Side-chain swaps in a minibinder against ribonuclease Z

The target is bacterial ribonuclease Z.

Target sequence: MKIKNKDNYVILADEYDDINDFVSFLEYQIPVKFKGQNVVLNLLDYKALTLDQLIMFMKVNTKHRATKQSFVIVTNTVNPDEIPVELVVVPTLQEGEDVVEMEEIERDLGF

Starting minibinder sequence: GQGETEALARTVERLILEQAPAVFNAIEGIENLDPEDVEYMAFRQLRKRLPEEIMEALEWLLENYPAFIEFWEKFIRGLYEAAQ

Computed backbone of the complex, before any changes:
């Protein structure tokens, strides 16, 4: 797994091109090693990511967001109109960073 | 309770250690991997070899039972050092 540390978040990406194994690894890695950190999940290397594959991240998304941390998915292959509202999905890493910053402000204000 | 969690941890630890030779031998290029990549590949190999229920217990123990984290770290370090 590729890890890039930033000031306010960590960027995580698969490096072994197996989405089933990556999802399973994240389900233990995020609550164990990335507790208390905002996560940007970079899925851009999946050039044909489907809605069904995107939804595989729902469990880790819901669990991490319940801890009052951001979980932002970066992909551009899935129709935005089809994406469940529980998933925060943006097409670029820069937008992922912007969403993390916006969500931190919202949490700080108690809204 | 805690006695049940400890018994579960002992069972999972034994099952992981029984797979250790097969896991080590299945990781191509293990001598070139850093410890994080060894952990990923070991987890991937265990997921192929252990029942889903045991993998779920492993994940739960890593999150909820600190003594199991110590076991897991020793297991991964053991694989890494054996490859050197």
């Amino acid at each position: 797994m590729k890890i890039k540390n930033k000031d306010n978040y960590v960027i995580l990406a698969d490096e072994y091109d197996d989405i089933n194994d990556f999802v399973s690894f994240l389900e233990y890695q995020i609550p164990v090693k990335f507790k208390g950190q905002n996560v940007v999940l970079n899925l851009l290397d999946y050039k044909a990511l489907t809605l069904d594959q995107l939804i595989m991240f729902m469990k880790v998304n819901t669990k991490h967001r319940a801890t009052k941390q951001s979980f932002v998915i970066v992909t551009n292959t899935v129709n935005p109109d089809e994406i469940p509202v529980e998933l925060v999905v943006v097409p670029t890493l820069q937008e992922g960073e912007d969403v993390v910053e916006m969500e931190e402000i919202e949490r700080d204000l108690g809204f | 309770g805690q006695g049940e969690t400890e018994a579960l941890a002992r069972t999972v630890e034994r099952l992981i250690l029984e797979q250790a030779p097969a896991v080590f031998n299945a990781i191509e290029g293990i001598e070139n991997l850093d410890p994080e990549d060894v952990e990923y590949m070991a987890f991937r190999q265990l997921r192929k070899r252990l029942p889903e229920e045991i993998m779920e217990a492993l994940e739960w123990l890593l999150e909820n039972y600190p003594a199991f984290i110590e076991f897991w770290e020793k297991f991964i370090r053991g694989l890494y050092e054996a490859a050197q």

All structures and changes in binding described here are predictions, not measurements.

1. What does p.Glu59Lys, a charge reversal in helix 3 of the binder, do to the starting design? Result: It is predicted to strengthen binding greatly. Glu59 lies against target Tyr28 but holds its negative charge near target Glu27. Lysine keeps the tyrosine contact, forms a salt bridge with Glu27 and hydrogen-bonds to target Ser24. Turning repulsion into attraction probably outweighs two side effects: binder Glu56 now sits near Glu27, and binder Trp72 loses its hydrogen bond to Tyr28. This candidate becomes the baseline.

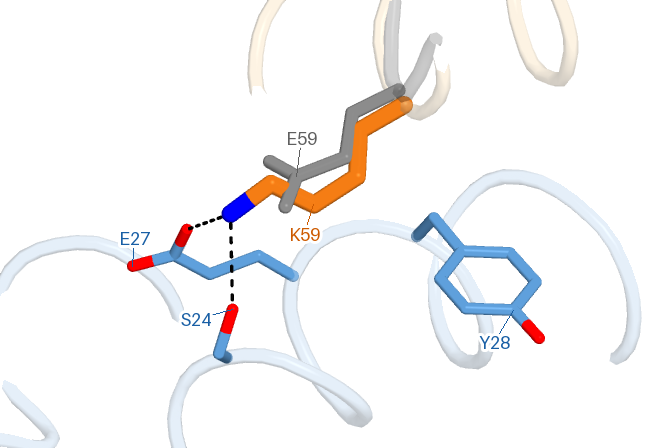
The p.Glu59Lys swap, with the old side chain in gray, the new one in orange and target Ser24, Glu27 and Tyr28 in blue. The close-ups each come from a single predicted structure, whose polar contacts are dashed; the text counts only contacts that most of the models share.

2. How does p.Glu39Phe, which puts an aromatic ring in place of an acid in helix 2, compare with the baseline? Result: The candidate is a far poorer predicted binder. Glu39 hydrogen-bonds to target Tyr28 and Gln29 and forms a salt bridge with target Lys33. A phenylalanine side chain can make none of these bonds, which may explain the loss, although the variant cannot be placed reliably enough to inspect its contacts. Glu39 stays.

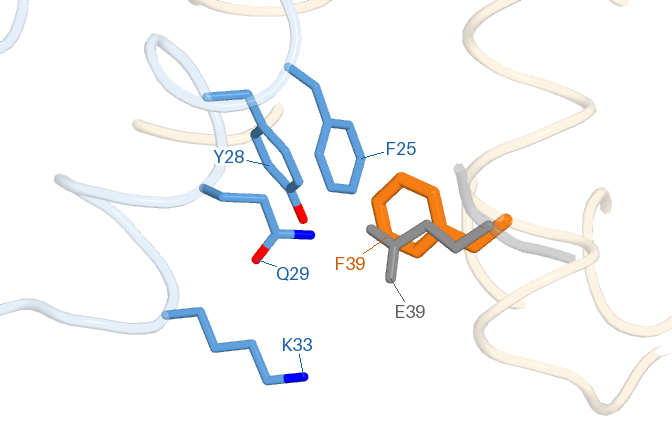
The p.Glu39Phe swap beside target Phe25, Tyr28, Gln29 and Lys33.

3. What follows from p.Asp37Gln/p.Ile69Leu, a pair of swaps in helices 2 and 4? Result: The modelled interaction gets stronger. Asp37 sits near the like charge of target Glu15, whereas neutral glutamine hydrogen-bonds to that residue. Ile69 has no consistent partner on the target, while leucine reaches target Val32. Both the relief of repulsion and the new hydrophobic contact could help, and their shares cannot be separated. Both swaps enter the baseline.

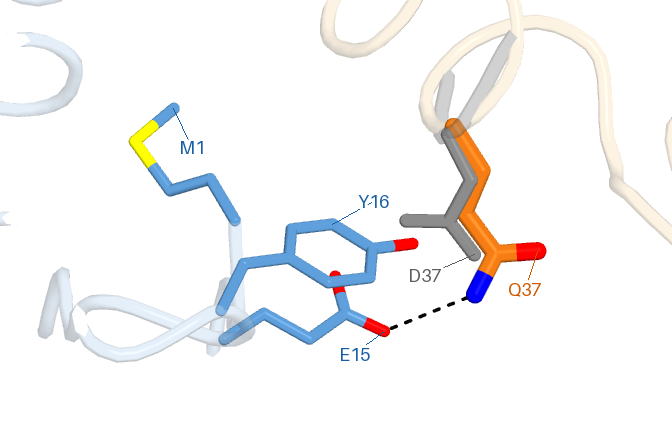
The p.Asp37Gln swap with target Met1, Glu15 and Tyr16.

4. What is the effect of shortening a hydrophobic side chain in helix 3 with p.Leu62Val? Result: Predicted binding is essentially unchanged. Leu62 rests on target Tyr28, and valine touches both that ring and target Val32. Elsewhere, binder Glu63 gains a contact with Val32 as binder Leu69 loses one, and binder Tyr40 adds a hydrogen bond to the backbone of target Phe22. The contacts seem to be rearranged without net benefit, and the baseline keeps Leu62.

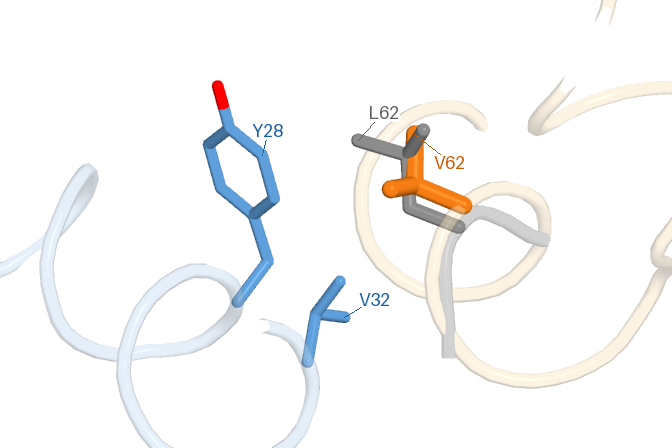
The p.Leu62Val swap next to target Tyr28 and Val32.

5. How does the design fare with p.Phe43Lys, which introduces a positive charge in helix 2? Result: The predicted effect is strongly negative. Phe43 nestles against target Ser24, Phe25 and Tyr28, a largely aromatic patch that suits a nonpolar ring. Burying a charge there would probably be costly, but the lysine variant yields no trustworthy binding geometry with which to check this. The swap is dropped.

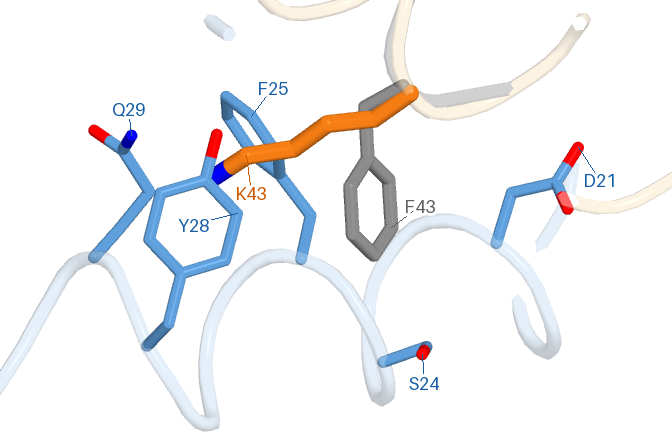
The p.Phe43Lys variant laid onto the earlier design's pose, with target Asp21, Ser24, Phe25, Tyr28 and Gln29.

6. What happens when p.Glu36Asn removes a negative charge from helix 2? Result: The candidate is about level with the baseline by the score. Glu36 leans on target Ile3 but lies close to the like charge of target Glu15. The shorter, neutral asparagine avoids that repulsion and only grazes Ile3, while binder Tyr40 picks up a contact with target Phe22. These gains and losses may cancel. Glu36 is retained.

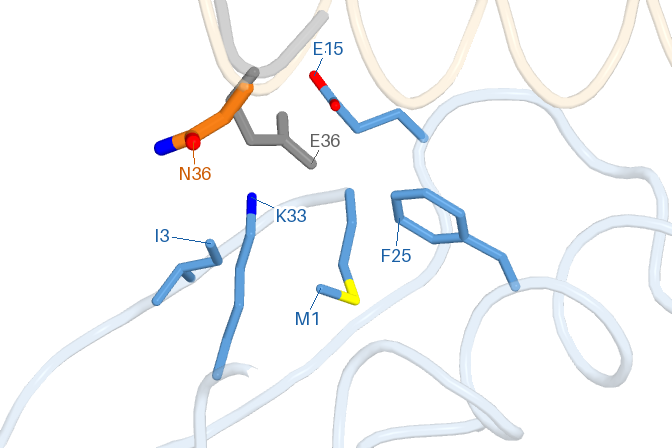
The p.Glu36Asn swap among target Met1, Ile3, Glu15, Phe25 and Lys33.

7. What does a small, branched side chain do in helix 3, as in p.Lys59Val? Result: It is predicted to weaken binding sharply. Valine still touches target Tyr28, but the salt bridge to target Glu27 and the hydrogen bond to target Ser24 are gone. Binder Glu56 no longer sits near Glu27, yet this does not compensate. The value of lysine appears to lie in its charged tip, and Lys59 remains in the baseline.

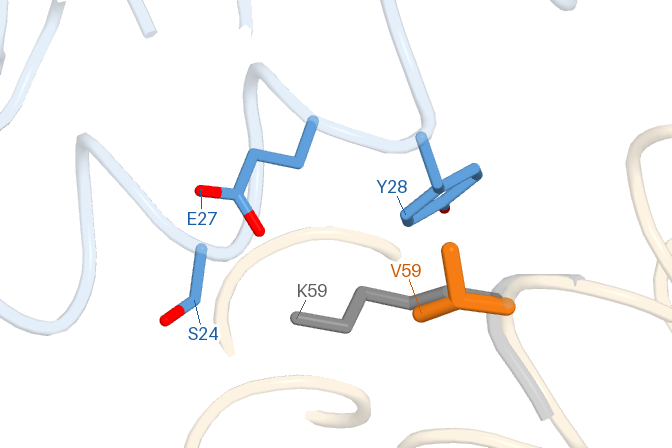
The p.Lys59Val swap with target Ser24, Glu27 and Tyr28.

8. And what of a large aromatic side chain at the same position, p.Lys59Tyr? Result: This too is a much poorer predicted binder. Like valine, tyrosine keeps only the contact with target Tyr28, and binder Glu56 again ceases to crowd target Glu27. Its hydroxyl replaces neither of lysine's polar bonds. With a small and a large neutral residue faring alike, charge probably matters more here than bulk. The baseline stands.

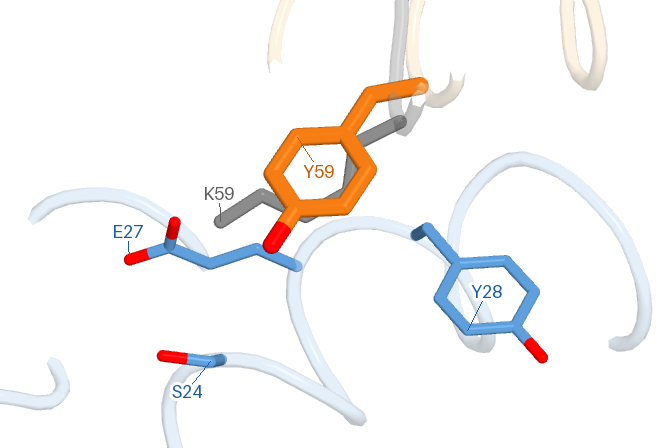
The p.Lys59Tyr swap with target Ser24, Glu27 and Tyr28.

9. How does p.Glu56Asp, which shortens an acid in helix 3 by one carbon, affect the design? Result: The predicted effect is neutral. Glu56 lies near the negative charge of target Glu27, while aspartate makes no persistent contact with the target. Withdrawing the charge brings no evident gain, which suggests that this particular repulsion costs little. The swap is not carried forward.

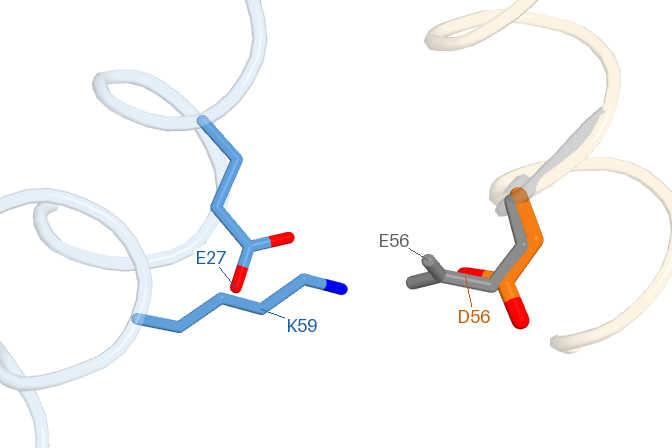
The p.Glu56Asp swap with Glu27 and Lys59, both of the target.

10. What comes of p.Arg47Asn, which trades a long basic side chain in helix 2 for a short amide? Result: The modelled interaction gets weaker. Arg47 forms a salt bridge with target Asp21 and both touches and hydrogen-bonds to target Ser24. Asparagine manages only a hydrogen bond to Asp21. Binder Glu39 also loses its bonds to target Gln29 and Lys33, so the cost may extend beyond the swapped position. New contacts from binder Glu39, Glu56 and Glu63 to target Tyr28, Lys59 and Val32, respectively, do not make up the difference. Arg47 stays.

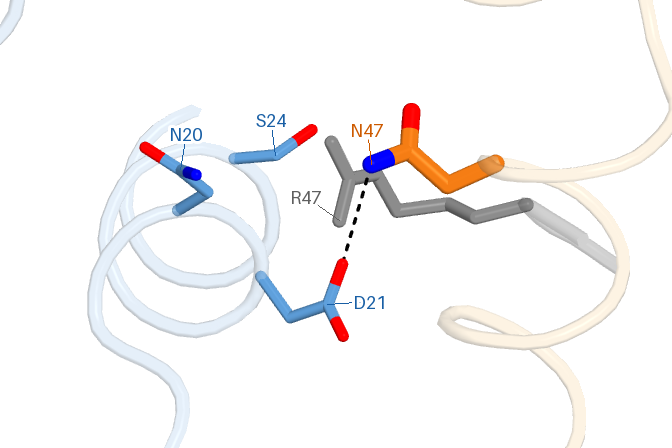
The p.Arg47Asn swap near target Asn20, Asp21 and Ser24.

11. How does p.Glu36Asp, a shorter side chain with the same charge in helix 2, compare? Result: The modelled interaction holds about steady. Aspartate gives up the contact with target Ile3, escapes the like charge of target Glu15 and forms a salt bridge with target Lys33. Binder Tyr40 and Arg44 also gain contacts with target Phe22 and Tyr16, respectively. The contacts alone do not explain why no benefit follows. The baseline keeps Glu36.

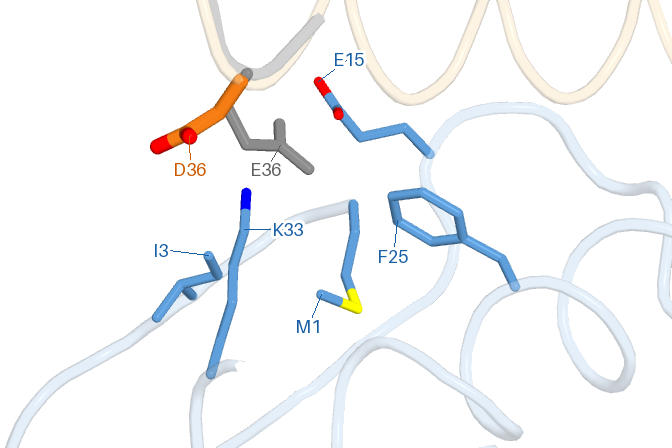
The p.Glu36Asp swap among target Met1, Ile3, Glu15, Phe25 and Lys33.

12. What does p.Glu39Ser do by placing a small polar residue in helix 2? Result: The candidate is far inferior by the score. Serine preserves the hydrogen bond to target Tyr28 but loses the one to target Gln29, along with the salt bridge to target Lys33. Polarity alone seems insufficient at a position where glutamate supplies both reach and negative charge. The swap is set aside.

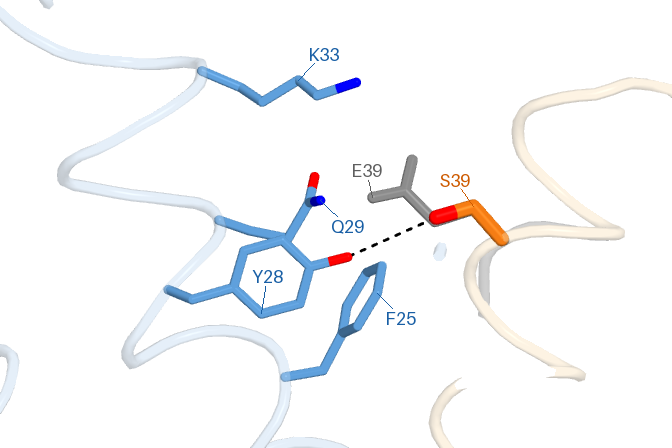
The p.Glu39Ser swap beside target Phe25, Tyr28, Gln29 and Lys33.

13. What happens when p.Met41Ala trims a helix 2 side chain to a methyl group? Result: The candidate is a better predicted binder. Met41 lies against target Tyr16, which alanine hardly reaches. However, binder Arg44 now settles against Tyr16, and binder Tyr40 meets target Phe22. Removing bulk may let these neighbours fit more closely, though the same contacts appear in candidate 11 without a gain, so they are at best a partial explanation. Ala41 joins the baseline.

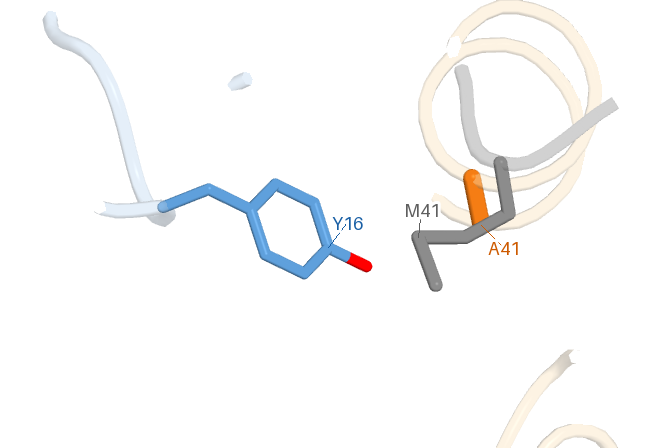
The p.Met41Ala swap next to target Tyr16.

14. How does a flexible nonpolar chain compare with a ring in helix 2, as in p.Phe43Met? Result: The swap is predicted to weaken binding. Methionine maintains contact with target Phe25 and Tyr28 but no longer touches target Ser24. The loss is smaller than with lysine at this position, suggesting that hydrophobic character meets part of the need and that the broad, flat ring covers the patch more fully. Phe43 is kept.

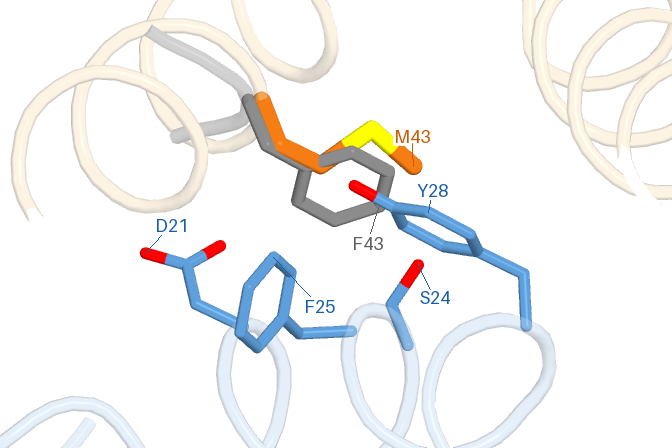
The p.Phe43Met swap with target Asp21, Ser24, Phe25 and Tyr28.

15. What is the outcome of p.Glu39Phe/p.Trp72Tyr, in helices 2 and 4? Result: The modelled interaction gets much weaker. Phe39 lies against target Phe25, Tyr28 and Lys33, but lacks glutamate's hydrogen bonds to target Tyr28 and Gln29 and its salt bridge to Lys33. Trp72 only brushes Tyr28, and Tyr72 has no lasting target contact. Binder Arg47 gains a contact with target Asn20. Candidate 2 suggests that the swap at position 39 could account for the loss, while the effect of Tyr72 alone is unknown. Neither swap is adopted.

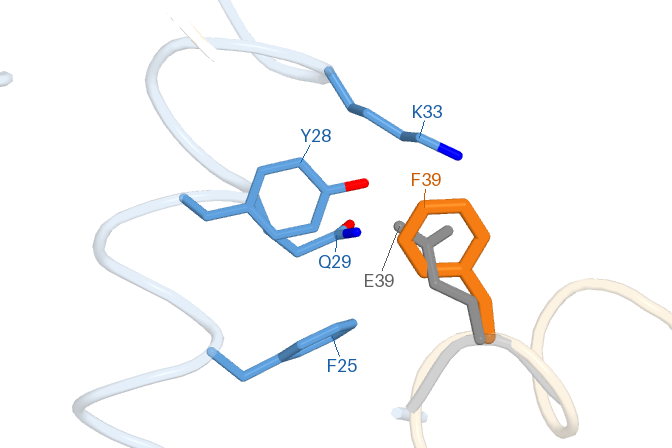
The p.Glu39Phe swap of this pair, with target Phe25, Tyr28, Gln29 and Lys33.

16. What does p.Tyr40Ile, from an aromatic to a branched aliphatic residue in helix 2, do? Result: The predicted effect is negative. Tyr40 spreads across target Met1, Asp14, Tyr16, Phe22 and Phe25 and hydrogen-bonds to Asp14. Isoleucine retains Met1, Tyr16 and Phe25 but loses Asp14 and Phe22. This site probably favors a long aromatic side chain with a polar tip. Tyr40 stays.

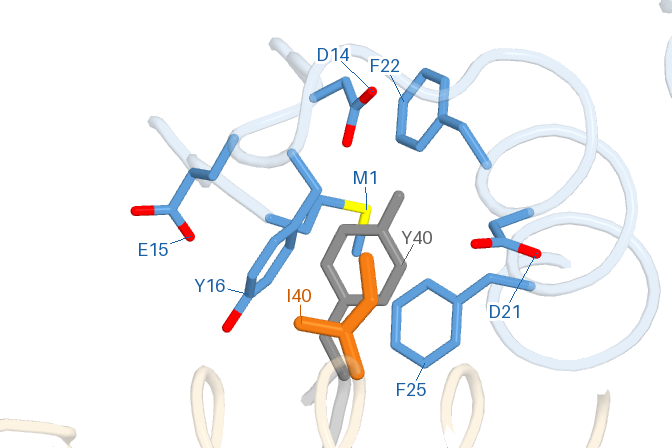
The p.Tyr40Ile swap among target residues including Met1, Asp14, Tyr16, Phe22 and Phe25.

The best design overall is candidate 13, which carries p.Asp37Gln/p.Met41Ala/p.Glu59Lys/p.Ile69Leu. It is a far better predicted binder than the start, and its interface is modelled with confidence.

Final sequence: GQGETEALARTVERLILEQAPAVFNAIEGIENLDPEQVEYAAFRQLRKRLPEEIMEALKWLLENYPAFLEFWEKFIRGLYEAAQ

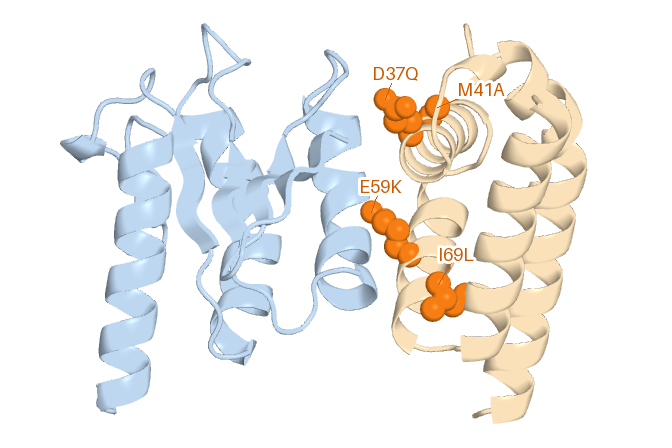
The whole final complex, with the target in pale blue, the binder in pale orange and the side chains that differ from the start as orange spheres.

The predictions favor a binder with an aromatic centre flanked by complementary charges. In helix 2, Phe43 covers target Ser24, Phe25 and Tyr28, while Tyr40 lies among target Tyr16, Phe22 and Phe25 and bonds to target Asp14. Around them, long charged side chains pair with their opposites: binder Glu39 with target Lys33, binder Arg47 with target Asp21, and binder Lys59 with target Glu27. A small residue is preferred at binder position 41, and Gln37 and Leu69 are favored as a pair. Positions 36, 56 and 62 tolerate the modest swaps tried.

The changes to avoid, by the same predictions, are an acidic or neutral residue at binder position 59, loss of the acid at 39, a short neutral residue at 47, and replacement of the rings at 40 and 43, above all by a charged side chain at 43.